The target is anti-sigma F factor antagonist from Eubacteriales.

Target sequence: MKFELARSGNLLIVQVAGELDHHFADEIRMRIDAEIMKPPVRNILFDFNRLSFMDSSGIGMIMGRYKKIKALGGKAWIICNNPNATRILEMSGVFKFIEKCRDVHDAV

Starting antibody Fv, with the heavy chain (HC) and light chain (LC) each numbered sequentially: VH: EVQLVQSGAEVKKPGSSVKVSCKASGYTFTSYWMHWVRQAPGQGLEWIGEIYPLYGVTNYNQKFKDRATLTVDKSTSTAYMELSSLRSEDTAVYYCAREKDTDDGEQLFDIWGQGTLVTVSS VL: DIQMTQSPSSVSASVGDRVTITCKASQGIFHFVAWYQQKPGKSPKLLIYAANNRMSGVPSRFSDSGSGTDFTLTISSLQPEDFATYFCQQFVGPESTFGGGTKVEIK

In silico complex, binder last:
């Protein structure tokens, strides 16, 4: 499992490759929360195009960051153009809460 | 001691509005989501909505979004819930509740106000 | 939205009895269920959540189990202070919903 964080203005971009599970959720939480504490971050975008697996710990991480961003008055998006990753995310139910987009230009 | 103290009971006519207050003490008011939940007599619990006091960001149950308004006054650490166009089925005890601080912002209500009975009758 | 169907609506029991309360979600909610206790004239009190997270001061006779759609609160040996109404809650998203409640009464 690998993840990277990037900033574009007030947008924090989180790219995840591989398995988003309990082994890695705490590290991702810590890293994202550290960036959210640094103005001017107000929005978050999850890039899950290379996601291969996700469990309830991964869902908790995503939803928790969604709520933290909403507390800042911001918005969250998910990029997912990979059919397998899309199925994982659809079955998880996160799209009921977080808007899907095709690329960064659709966000904010 | 962490406390949520709500305004007193109200009797309202159909078509009017009610505004219930919830004063927080013993914790950092702006750092916790505040929720509103109601309970009709002899019935279960129904979530109305939430507000994050620092920024005033709100989310509402779809059922209430056209009639409910959640606000805060940060200077007095007080949350407000206003419900308009009241009907007899709005008769209930209205609770404010603090969301527990968790790593993932889980909607768990660890502190509740004492409740405010709102009676809607002609 | 996600409906929580709670059963039974009431149960009559004696001190020392094992009481089981069931909650069924209309769709999969993983383990994101909480249980509240409410005594007459009082506010709800959070007891236990997410299968293994008992709030401070809640006795070990309270346990919960389940995942997906089927969830259970168990009181292993009912005590006089446990006669109350119990509610389940799903907390998957911002629109939390509650079960209809189970009233546990003295037989």
């Amino acid at each position: 499992m690998k993840f990277e964080l990037a900033r574009s203005g007030n947008l924090l971009i989180v790219q995840v490759a591989g398995e988003l599970d309990h082994h890695f959720a705490d590290e991702i939480r810590m890293r994202i929360d550290a960036e959210i504490m640094k103005p001017p971050v107000r929005n978050i975008l999850f890039d899950f195009n290379r996601l291969s697996f996700m469990d309830s710990s991964g869902i908790g991480m995503i939803m928790g960051r969604y709520k933290k961003i909403k507390a800042l008055g911001g918005k969250a998006w998910i990029i997912c153009n990979n059919p397998n990753a899309t199925r994982i995310l659809e079955m998880s139910g996160v799209f009921k809460f977080i808007e899907k987009c095709r690329d960064v230009h659709d966000a904010v | 001691e962490v406390q949520l103290v709500q305004s007193g009971a109200e009797v309202k006519k159909p078509g009017s509005s009610v505004k219930v207050s919830c004063k927080a003490s013993g914790y950092t008011f702006t750092s916790y989501w505040m929720h509103w939940v109601r309970q009709a007599p002899g019935q279960g619990l129904e979530w109305i909505g939430e507000i994050y006091p620092l920024y005033g960001v709100t989310n509402y149950n779809q059922k209430f979004k056209d009639r409910a308004t959640l606000t805060v006054d940060k200077s007095t650490s007080t949350a407000y819930m206003e419900l308009s166009s009241l009907r007899s089925e709005d008769t209930a005890v209205y609770y404010c509740a603090r969301e527990k601080d968790t790593d993932d912002g889980e909607q768990l209500f660890d502190i509740w106000g004492q409740g405010t009975l709102v009676t809607v009758s002609s | 939205d996600i409906q929580m169907t709670q059963s039974p609506s009431s149960v009559s029991a004696s001190v020392g009895d094992r009481v089981t309360i069931t909650c069924k979600a209309s769709q999969g909610i993983f383990h994101f269920v909480a249980w509240y206790q409410q005594k007459p004239g009082k506010s709800p009190k959070l007891l236990i959540y997410a299968a293994n997270n008992r709030m401070s001061g809640v006795p070990s006779r309270f346990s919960d189990s389940g995942s997906g759609t089927d969830f259970t609160l168990t009181i292993s040996s009912l005590q006089p202070e446990d006669f109350a109404t119990y509610f389940c809650q799903q907390f998957v998203g911002p629109e939390s919903t509650f079960g209809g409640g189970t009233k546990v009464e003295i037989k």

All structures and binding outcomes here are computational predictions, not experimental measurements.

## Step 1: HC Asp104 to serine

The first edit puts serine in place of HC Asp104, a CDR-H3 residue that forms salt bridges with target Arg29 and Arg65 and lies against Gly60 and Gly64. The predicted effect on the binder's hold on the target is to loosen it. The serine cannot be placed with confidence, so a role for the lost charge or the shorter side chain is only conjecture. The starting design remains the running best.

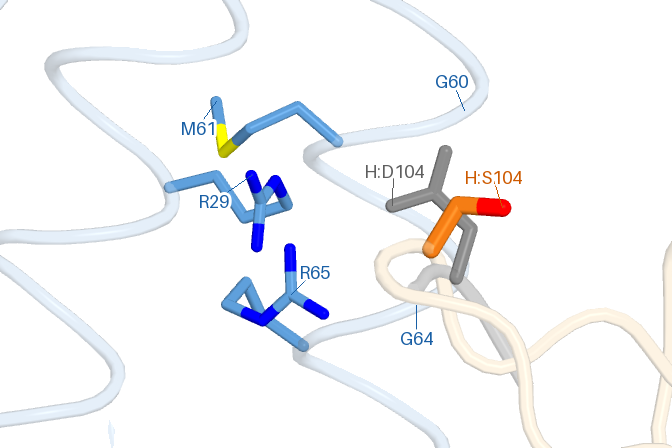
Serine (orange) in place of HC Asp104 (gray), with target Arg29, Gly60, Gly64 and Arg65 (blue). Here and below, any dashes link polar atoms that lie close in one sampled model; the description keeps to bonds found in a majority of the models.

## Step 2: HC Asp104 to threonine

Threonine in place of HC Asp104 removes the same partner of the two target arginines. This variant is predicted to bind the target worse and is set aside. Its geometry is also uncertain, but the two results suggest that a small hydroxyl side chain is a poor substitute for aspartate here.

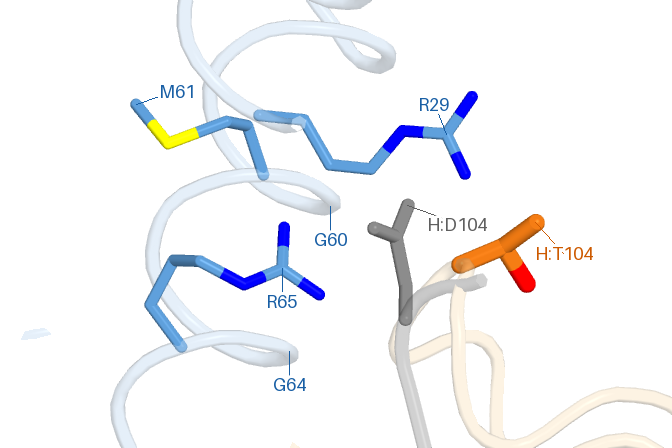
Threonine in place of HC Asp104, with target Arg29, Gly60, Gly64 and Arg65.

## Step 3: HC Tyr55 to threonine

Threonine in place of HC Tyr55 removes a CDR-H2 ring that rests on target Leu72. The computed effect on binding, judged against the running best, is an improvement. Threonine forms a hydrogen bond to the backbone of target Ala71, and a hydroxyl held close to the loop probably suits this spot better than a projecting ring. The edit is carried forward.

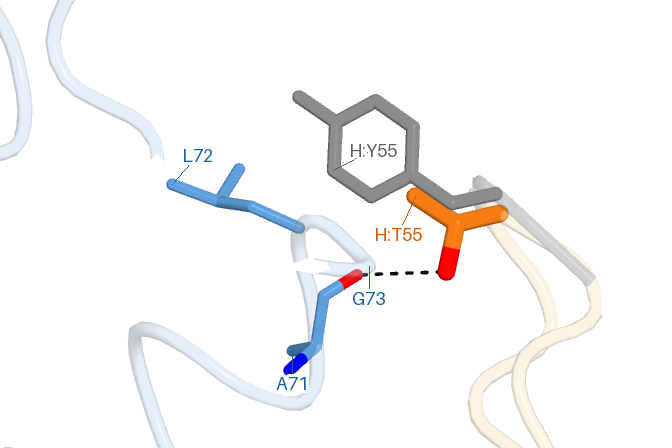
Threonine in place of HC Tyr55, with target Ala71, Leu72 and Gly73.

## Step 4: HC Asp104 to asparagine

This step tries asparagine in place of HC Asp104, which still pairs with target Arg29 and Arg65, touches Gly60, and now shares a backbone hydrogen bond with Gly64. Predicted affinity turns out essentially unchanged, and aspartate stays. Asparagine loses both salt bridges but keeps the glycine contacts, perhaps because it resembles aspartate in shape. New packing of HC Asp103 on target Arg29 and of LC Phe32 on target Met63 may compensate.

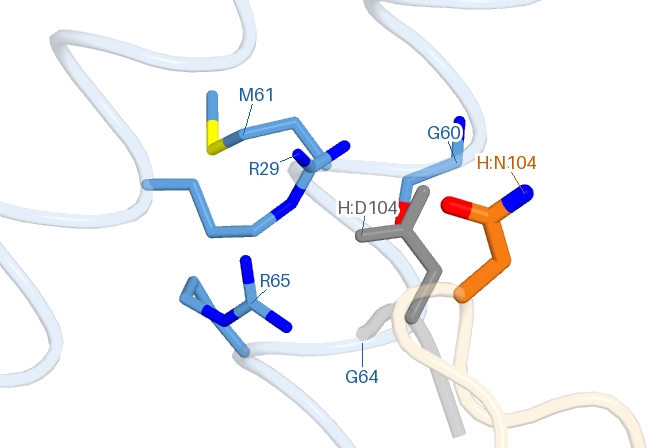
Asparagine in place of HC Asp104, with target Arg29, Gly60, Gly64 and Arg65.

## Step 5: LC Gly93 to aspartate

The edit is aspartate in place of LC Gly93, a CDR-L3 residue that only grazes target Met63 and Phe97. The modelled hold on the target is neither tighter nor looser, so the running best stands. Aspartate gains a salt bridge with target Lys96, but LC Gln27 loses its hydrogen bond to that lysine, and LC Phe30 and Phe32 lose contact with target Ser92 and Ile59, respectively. Gain and losses plausibly cancel.

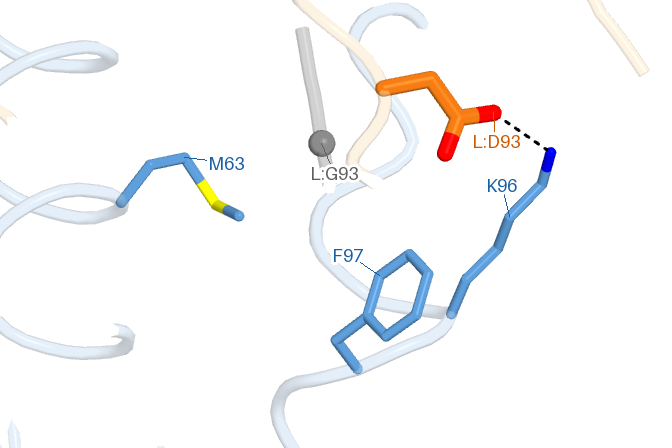
Aspartate in place of LC Gly93, with target Met63, Lys96 and Phe97.

## Step 6: LC Gly93 to leucine

Leucine in place of LC Gly93 brings a hydrophobic side chain to the same position near target Met63 and Phe97. The variant is predicted to bind the target better and becomes the running best. Leucine settles against Phe97 and the target's own Gly93, probably burying nonpolar surface that glycine, with no side chain, leaves uncovered.

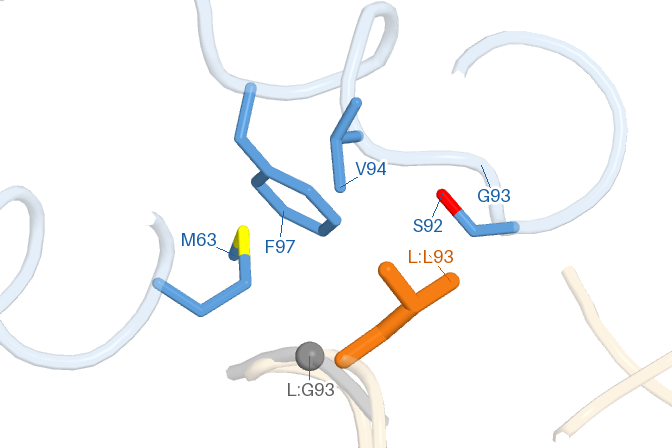
Leucine in place of LC Gly93, with target Met63, Gly93 and Phe97.

## Step 7: LC Val92 to leucine

Next comes leucine in place of LC Val92, which makes only glancing contact with target Ile59 and Met63. Judged against the running best, the predicted effect is an improvement, and the edit is kept. Leucine reaches target Ser92, LC Gln27 gains a hydrogen bond to that serine's backbone, and LC Asp1 forms a salt bridge with target Lys96. The longer side chain may help seat this part of the light chain.

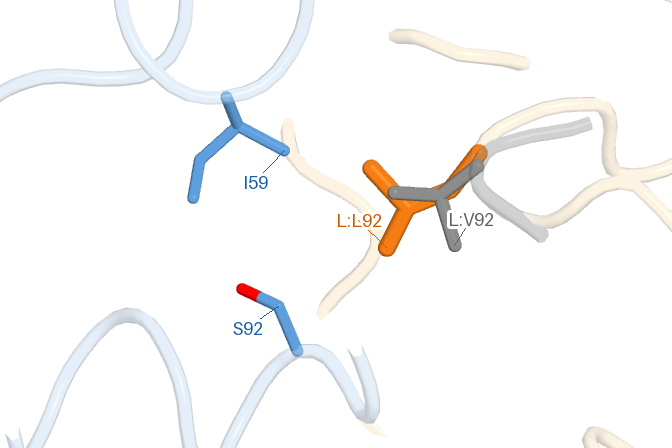
Leucine in place of LC Val92, with target Ile59 and Ser92.

## Step 8: HC Glu99 to glycine

Glycine in place of HC Glu99 removes a CDR-H3 side chain that forms a salt bridge with target Lys67. Computed affinity turns out about the same, and glutamate is retained. Glycine makes no lasting target contact, while HC Trp33 gains packing on target Lys70 and LC Phe32 on target Gly60. These contacts, along with the second acid serving Lys67, HC Glu50, may cushion the loss.

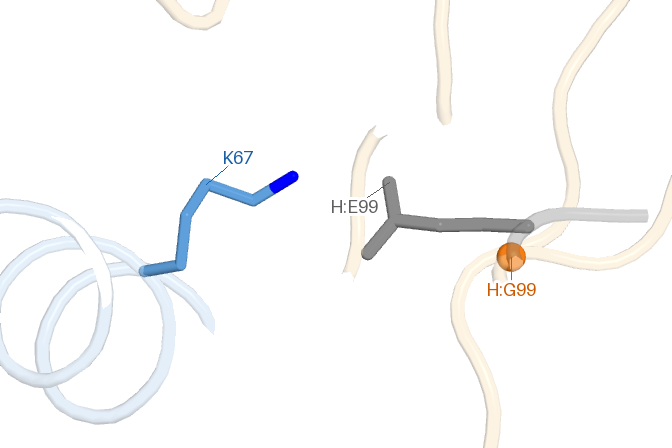
Glycine in place of HC Glu99, with target Lys67.

## Step 9: HC Asp104 to asparagine in a new background

Asparagine in place of HC Asp104 returns, now alongside the two CDR-L3 leucines. Here the aspartate pairs with target Arg29 and Arg65 and touches Gly60. The predicted hold is looser, and the edit is dropped.

Asparagine again trades away the salt bridges while contacting target Gly60 and Gly64. HC Asp103 moves onto target Arg29 and escapes the like charge of target Asp26. The LC Phe32 contact gained in step 4 is not gained here, which might explain the difference. An edit's cost can evidently depend on its background.

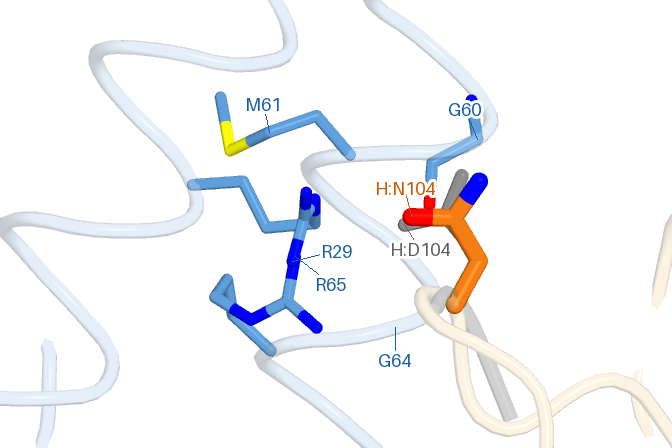
Asparagine in place of HC Asp104, with target Arg29, Gly60, Gly64 and Arg65.

## Step 10: HC Glu50 to aspartate

Aspartate in place of HC Glu50 shortens the CDR-H2 acid that pairs with target Lys67. The variant is expected to bind the target about as well and is not adopted. One methylene shorter, aspartate has no stable contact with the target. HC Glu99 is still present, so, as in step 8, one acidic partner may be enough for this lysine.

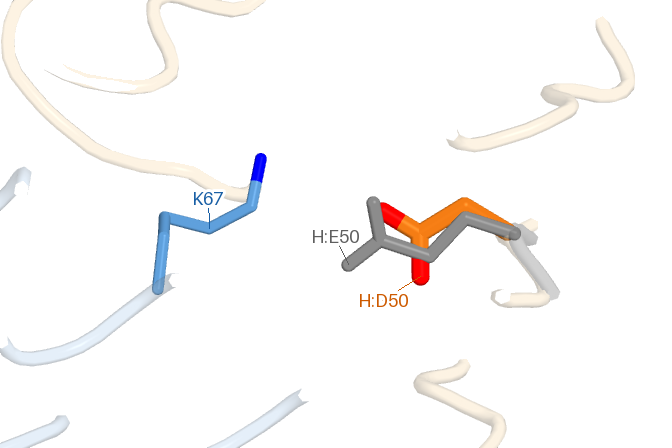
Aspartate in place of HC Glu50, with target Lys67.

## Step 11: LC Leu93 to phenylalanine

Phenylalanine in place of LC Leu93 enlarges the side chain lying against target Gly93 and Phe97. The effect relative to the running best is a reduction in predicted binding, so leucine stays.

The ring keeps both contacts and adds target Met63, and HC Asn59 gains a hydrogen bond to target Lys70. However, LC Gln27 abandons the backbone of target Met91 and Ser92 for Lys96, and LC Asp1 loses its salt bridge to that lysine. The extra bulk seems to disturb more than it contributes.

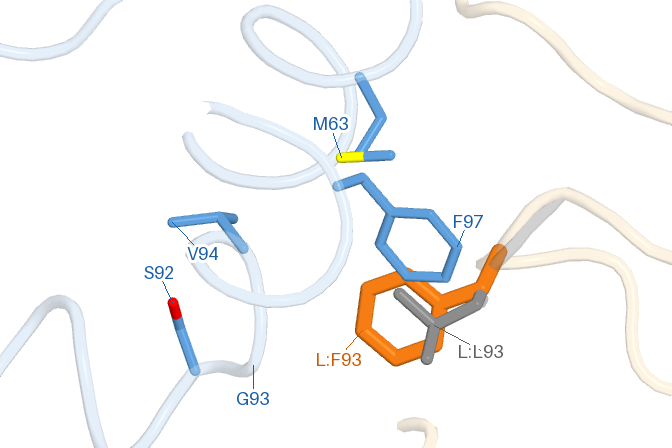
Phenylalanine in place of LC Leu93, with target Met63, Gly93 and Phe97.

## Step 12: LC Phe30 to leucine

Leucine in place of LC Phe30 removes a CDR-L1 ring that sits against target Ser56 and Ile59. Predicted affinity turns out far lower, and the edit is discarded. Leucine retains only the Ser56 contact, and LC Gln27 loses its hydrogen bonds to the backbone of target Met91 and Ser92, although HC Asp103 does move clear of target Asp26. The ring probably both covers Ile59 and steadies its own loop.

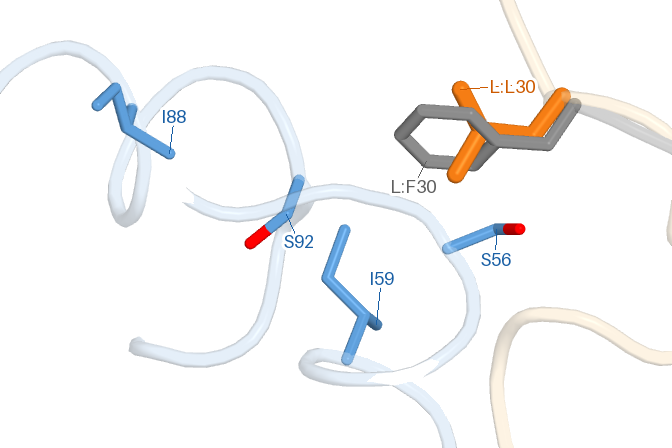
Leucine in place of LC Phe30, with target Ser56, Ile59, Ile88 and Ser92.

## Step 13: LC Glu95 to tyrosine

The edit is tyrosine in place of LC Glu95, a CDR-L3 residue that forms a salt bridge with target Lys96 and leans on Phe97. The modelled hold is much looser, and glutamate stays. Tyrosine finds no consistent contact, even with the aromatic Phe97. The site appears to need a flexible acid that supplies charge pairing and packing together.

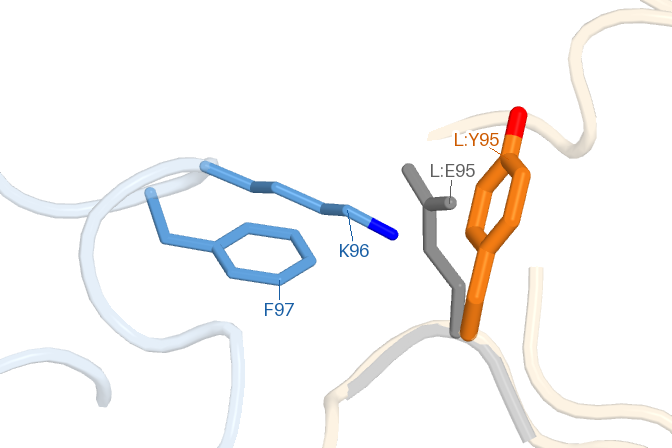
Tyrosine in place of LC Glu95, with target Lys96 and Phe97.

## Step 14: HC Val57 to leucine

Leucine in place of HC Val57 lengthens a CDR-H2 side chain that brushes target Lys70, Ala71, Leu72 and Gly73. The variant is predicted to bind far worse and is not kept. Leucine only skims Lys70 and Ala71, and the hydrogen bond from HC Thr55 to target Ala71 disappears. Compact, beta-branched valine may allow the close approach that this bond requires.

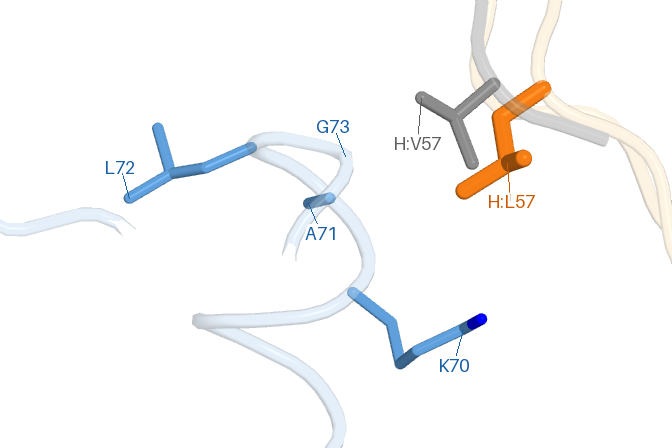
Leucine in place of HC Val57, with target Lys70, Ala71, Leu72 and Gly73.

## Step 15: HC Tyr52 to leucine

Leucine in place of HC Tyr52 removes a CDR-H2 ring resting on target Ala71. Against the running best, the computed effect on binding is a large reduction, so tyrosine remains. Leucine hardly reaches the alanine, which suggests that a flat ring covers this small residue in a way a branched side chain cannot.

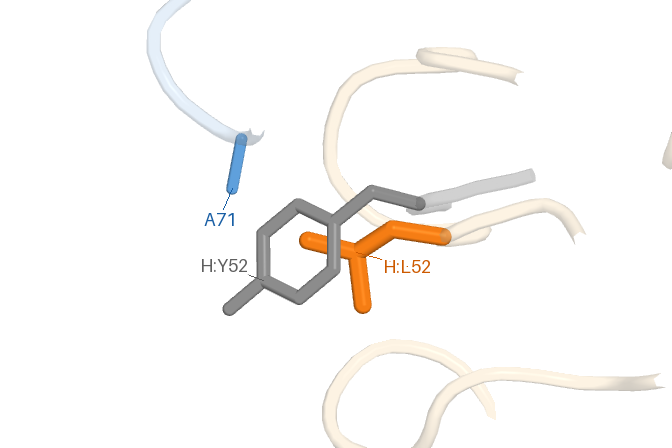
Leucine in place of HC Tyr52, with target Ala71.

## Step 16: LC Phe91 to isoleucine

Isoleucine in place of LC Phe91 alters a CDR-L3 position with no persistent target contact. Predicted affinity turns out higher, and this variant becomes the running best.

Isoleucine does not engage the target either. Elsewhere, HC Trp33 gains packing on target Lys70, and HC Asp103 leaves the vicinity of target Asp26. HC Asp104 gains a backbone hydrogen bond with target Gly64 but loses its packing on Arg29 and its salt bridge with Arg65. The benefit is presumably indirect, perhaps a shift in neighbouring loops, though these mixed changes do not establish a cause.

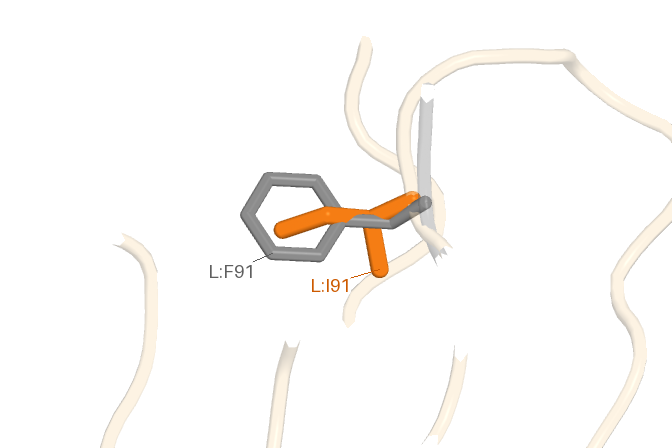
Isoleucine in place of LC Phe91, with no target residue near enough to be shown.

## Step 17: HC Tyr52 to histidine

The edit is histidine in place of HC Tyr52, whose ring still covers target Ala71. The predicted hold is neither tighter nor looser, and tyrosine is retained. Histidine preserves the packing that leucine largely lost, supporting the inference that a planar ring matters more here than tyrosine's hydroxyl.

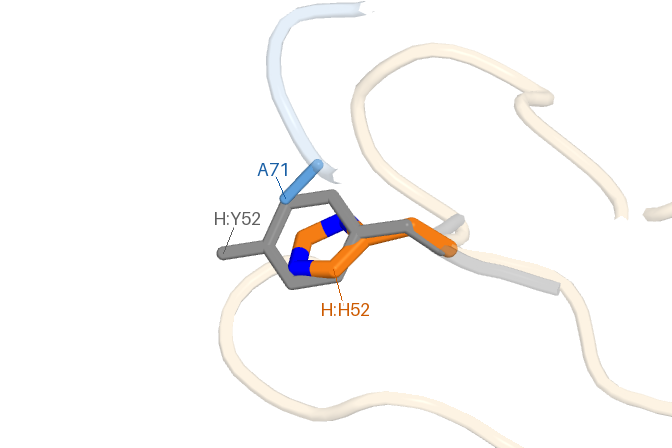
Histidine in place of HC Tyr52, with target Ala71.

## Step 18: LC His31 to glutamate

Glutamate in place of LC His31 changes a CDR-L1 residue that has no regular contact with the target. The variant is predicted to bind about as well, leaving the running best unchanged. Glutamate forms a hydrogen bond to target Ser56, which may do no more than repay the cost of stripping water from a charged group.

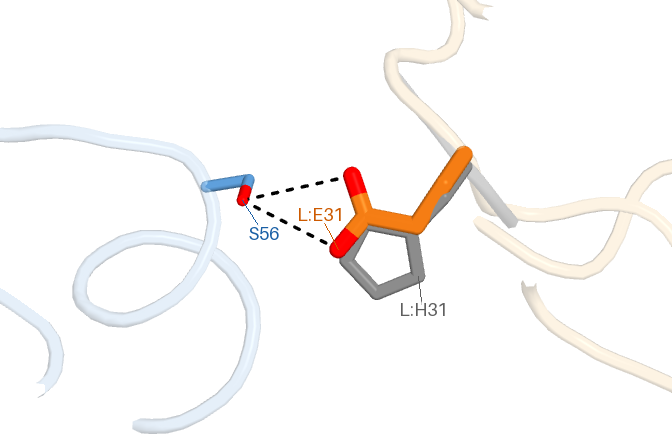
Glutamate in place of LC His31, with target Ser56.

## The resulting design and the target's preferences

The best design overall is the one from step 16: VH: EVQLVQSGAEVKKPGSSVKVSCKASGYTFTSYWMHWVRQAPGQGLEWIGEIYPLTGVTNYNQKFKDRATLTVDKSTSTAYMELSSLRSEDTAVYYCAREKDTDDGEQLFDIWGQGTLVTVSS VL: DIQMTQSPSSVSASVGDRVTITCKASQGIFHFVAWYQQKPGKSPKLLIYAANNRMSGVPSRFSDSGSGTDFTLTISSLQPEDFATYFCQQILLPESTFGGGTKVEIK

It carries threonine in place of HC Tyr55, isoleucine in place of LC Phe91, and leucine in place of both LC Val92 and LC Gly93. It is predicted to bind far better than the starting design, and its interface is modelled with confidence.

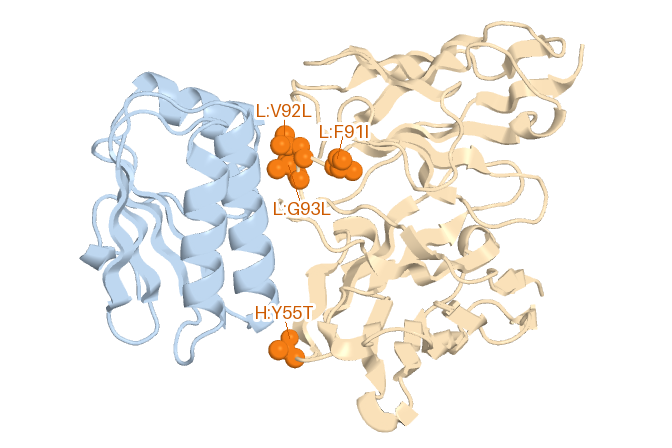
The whole final complex, with the target pale blue, the binder pale orange and side chains that differ from the start as orange spheres.

On the light chain, the predictions favor nonpolar side chains of matched size: phenylalanine at LC 30 against target Ser56 and Ile59, and leucines at LC 92 and 93 against target Ser92, Gly93 and Phe97. Isoleucine is preferred to phenylalanine at LC 91, out of direct contact. LC Pro94 adds packing on target Met63, Tyr66 and Phe97. Polar support comes from LC Glu95, paired with target Lys96, and LC Gln27, bonded to the backbone of target Met91 and Ser92.

On the heavy chain, they favor a close fit around target Lys70 and Ala71, with a ring at HC 52, threonine at HC 55 and compact valine at HC 57, alongside HC Trp33. Aspartate is the safest choice at HC 104, facing target Arg29. Target Lys67 pairs with HC Glu50 and Glu99, and either bridge appears dispensable alone, though removing both is untested.

The predictions weigh most heavily against leucine at LC 30, HC 52 or HC 57 and tyrosine at LC 95. They also disfavor phenylalanine relative to leucine at LC 93, and small hydroxyl residues at HC 104. An added contact is most likely to help when the surrounding hydrogen bonds and packing survive it.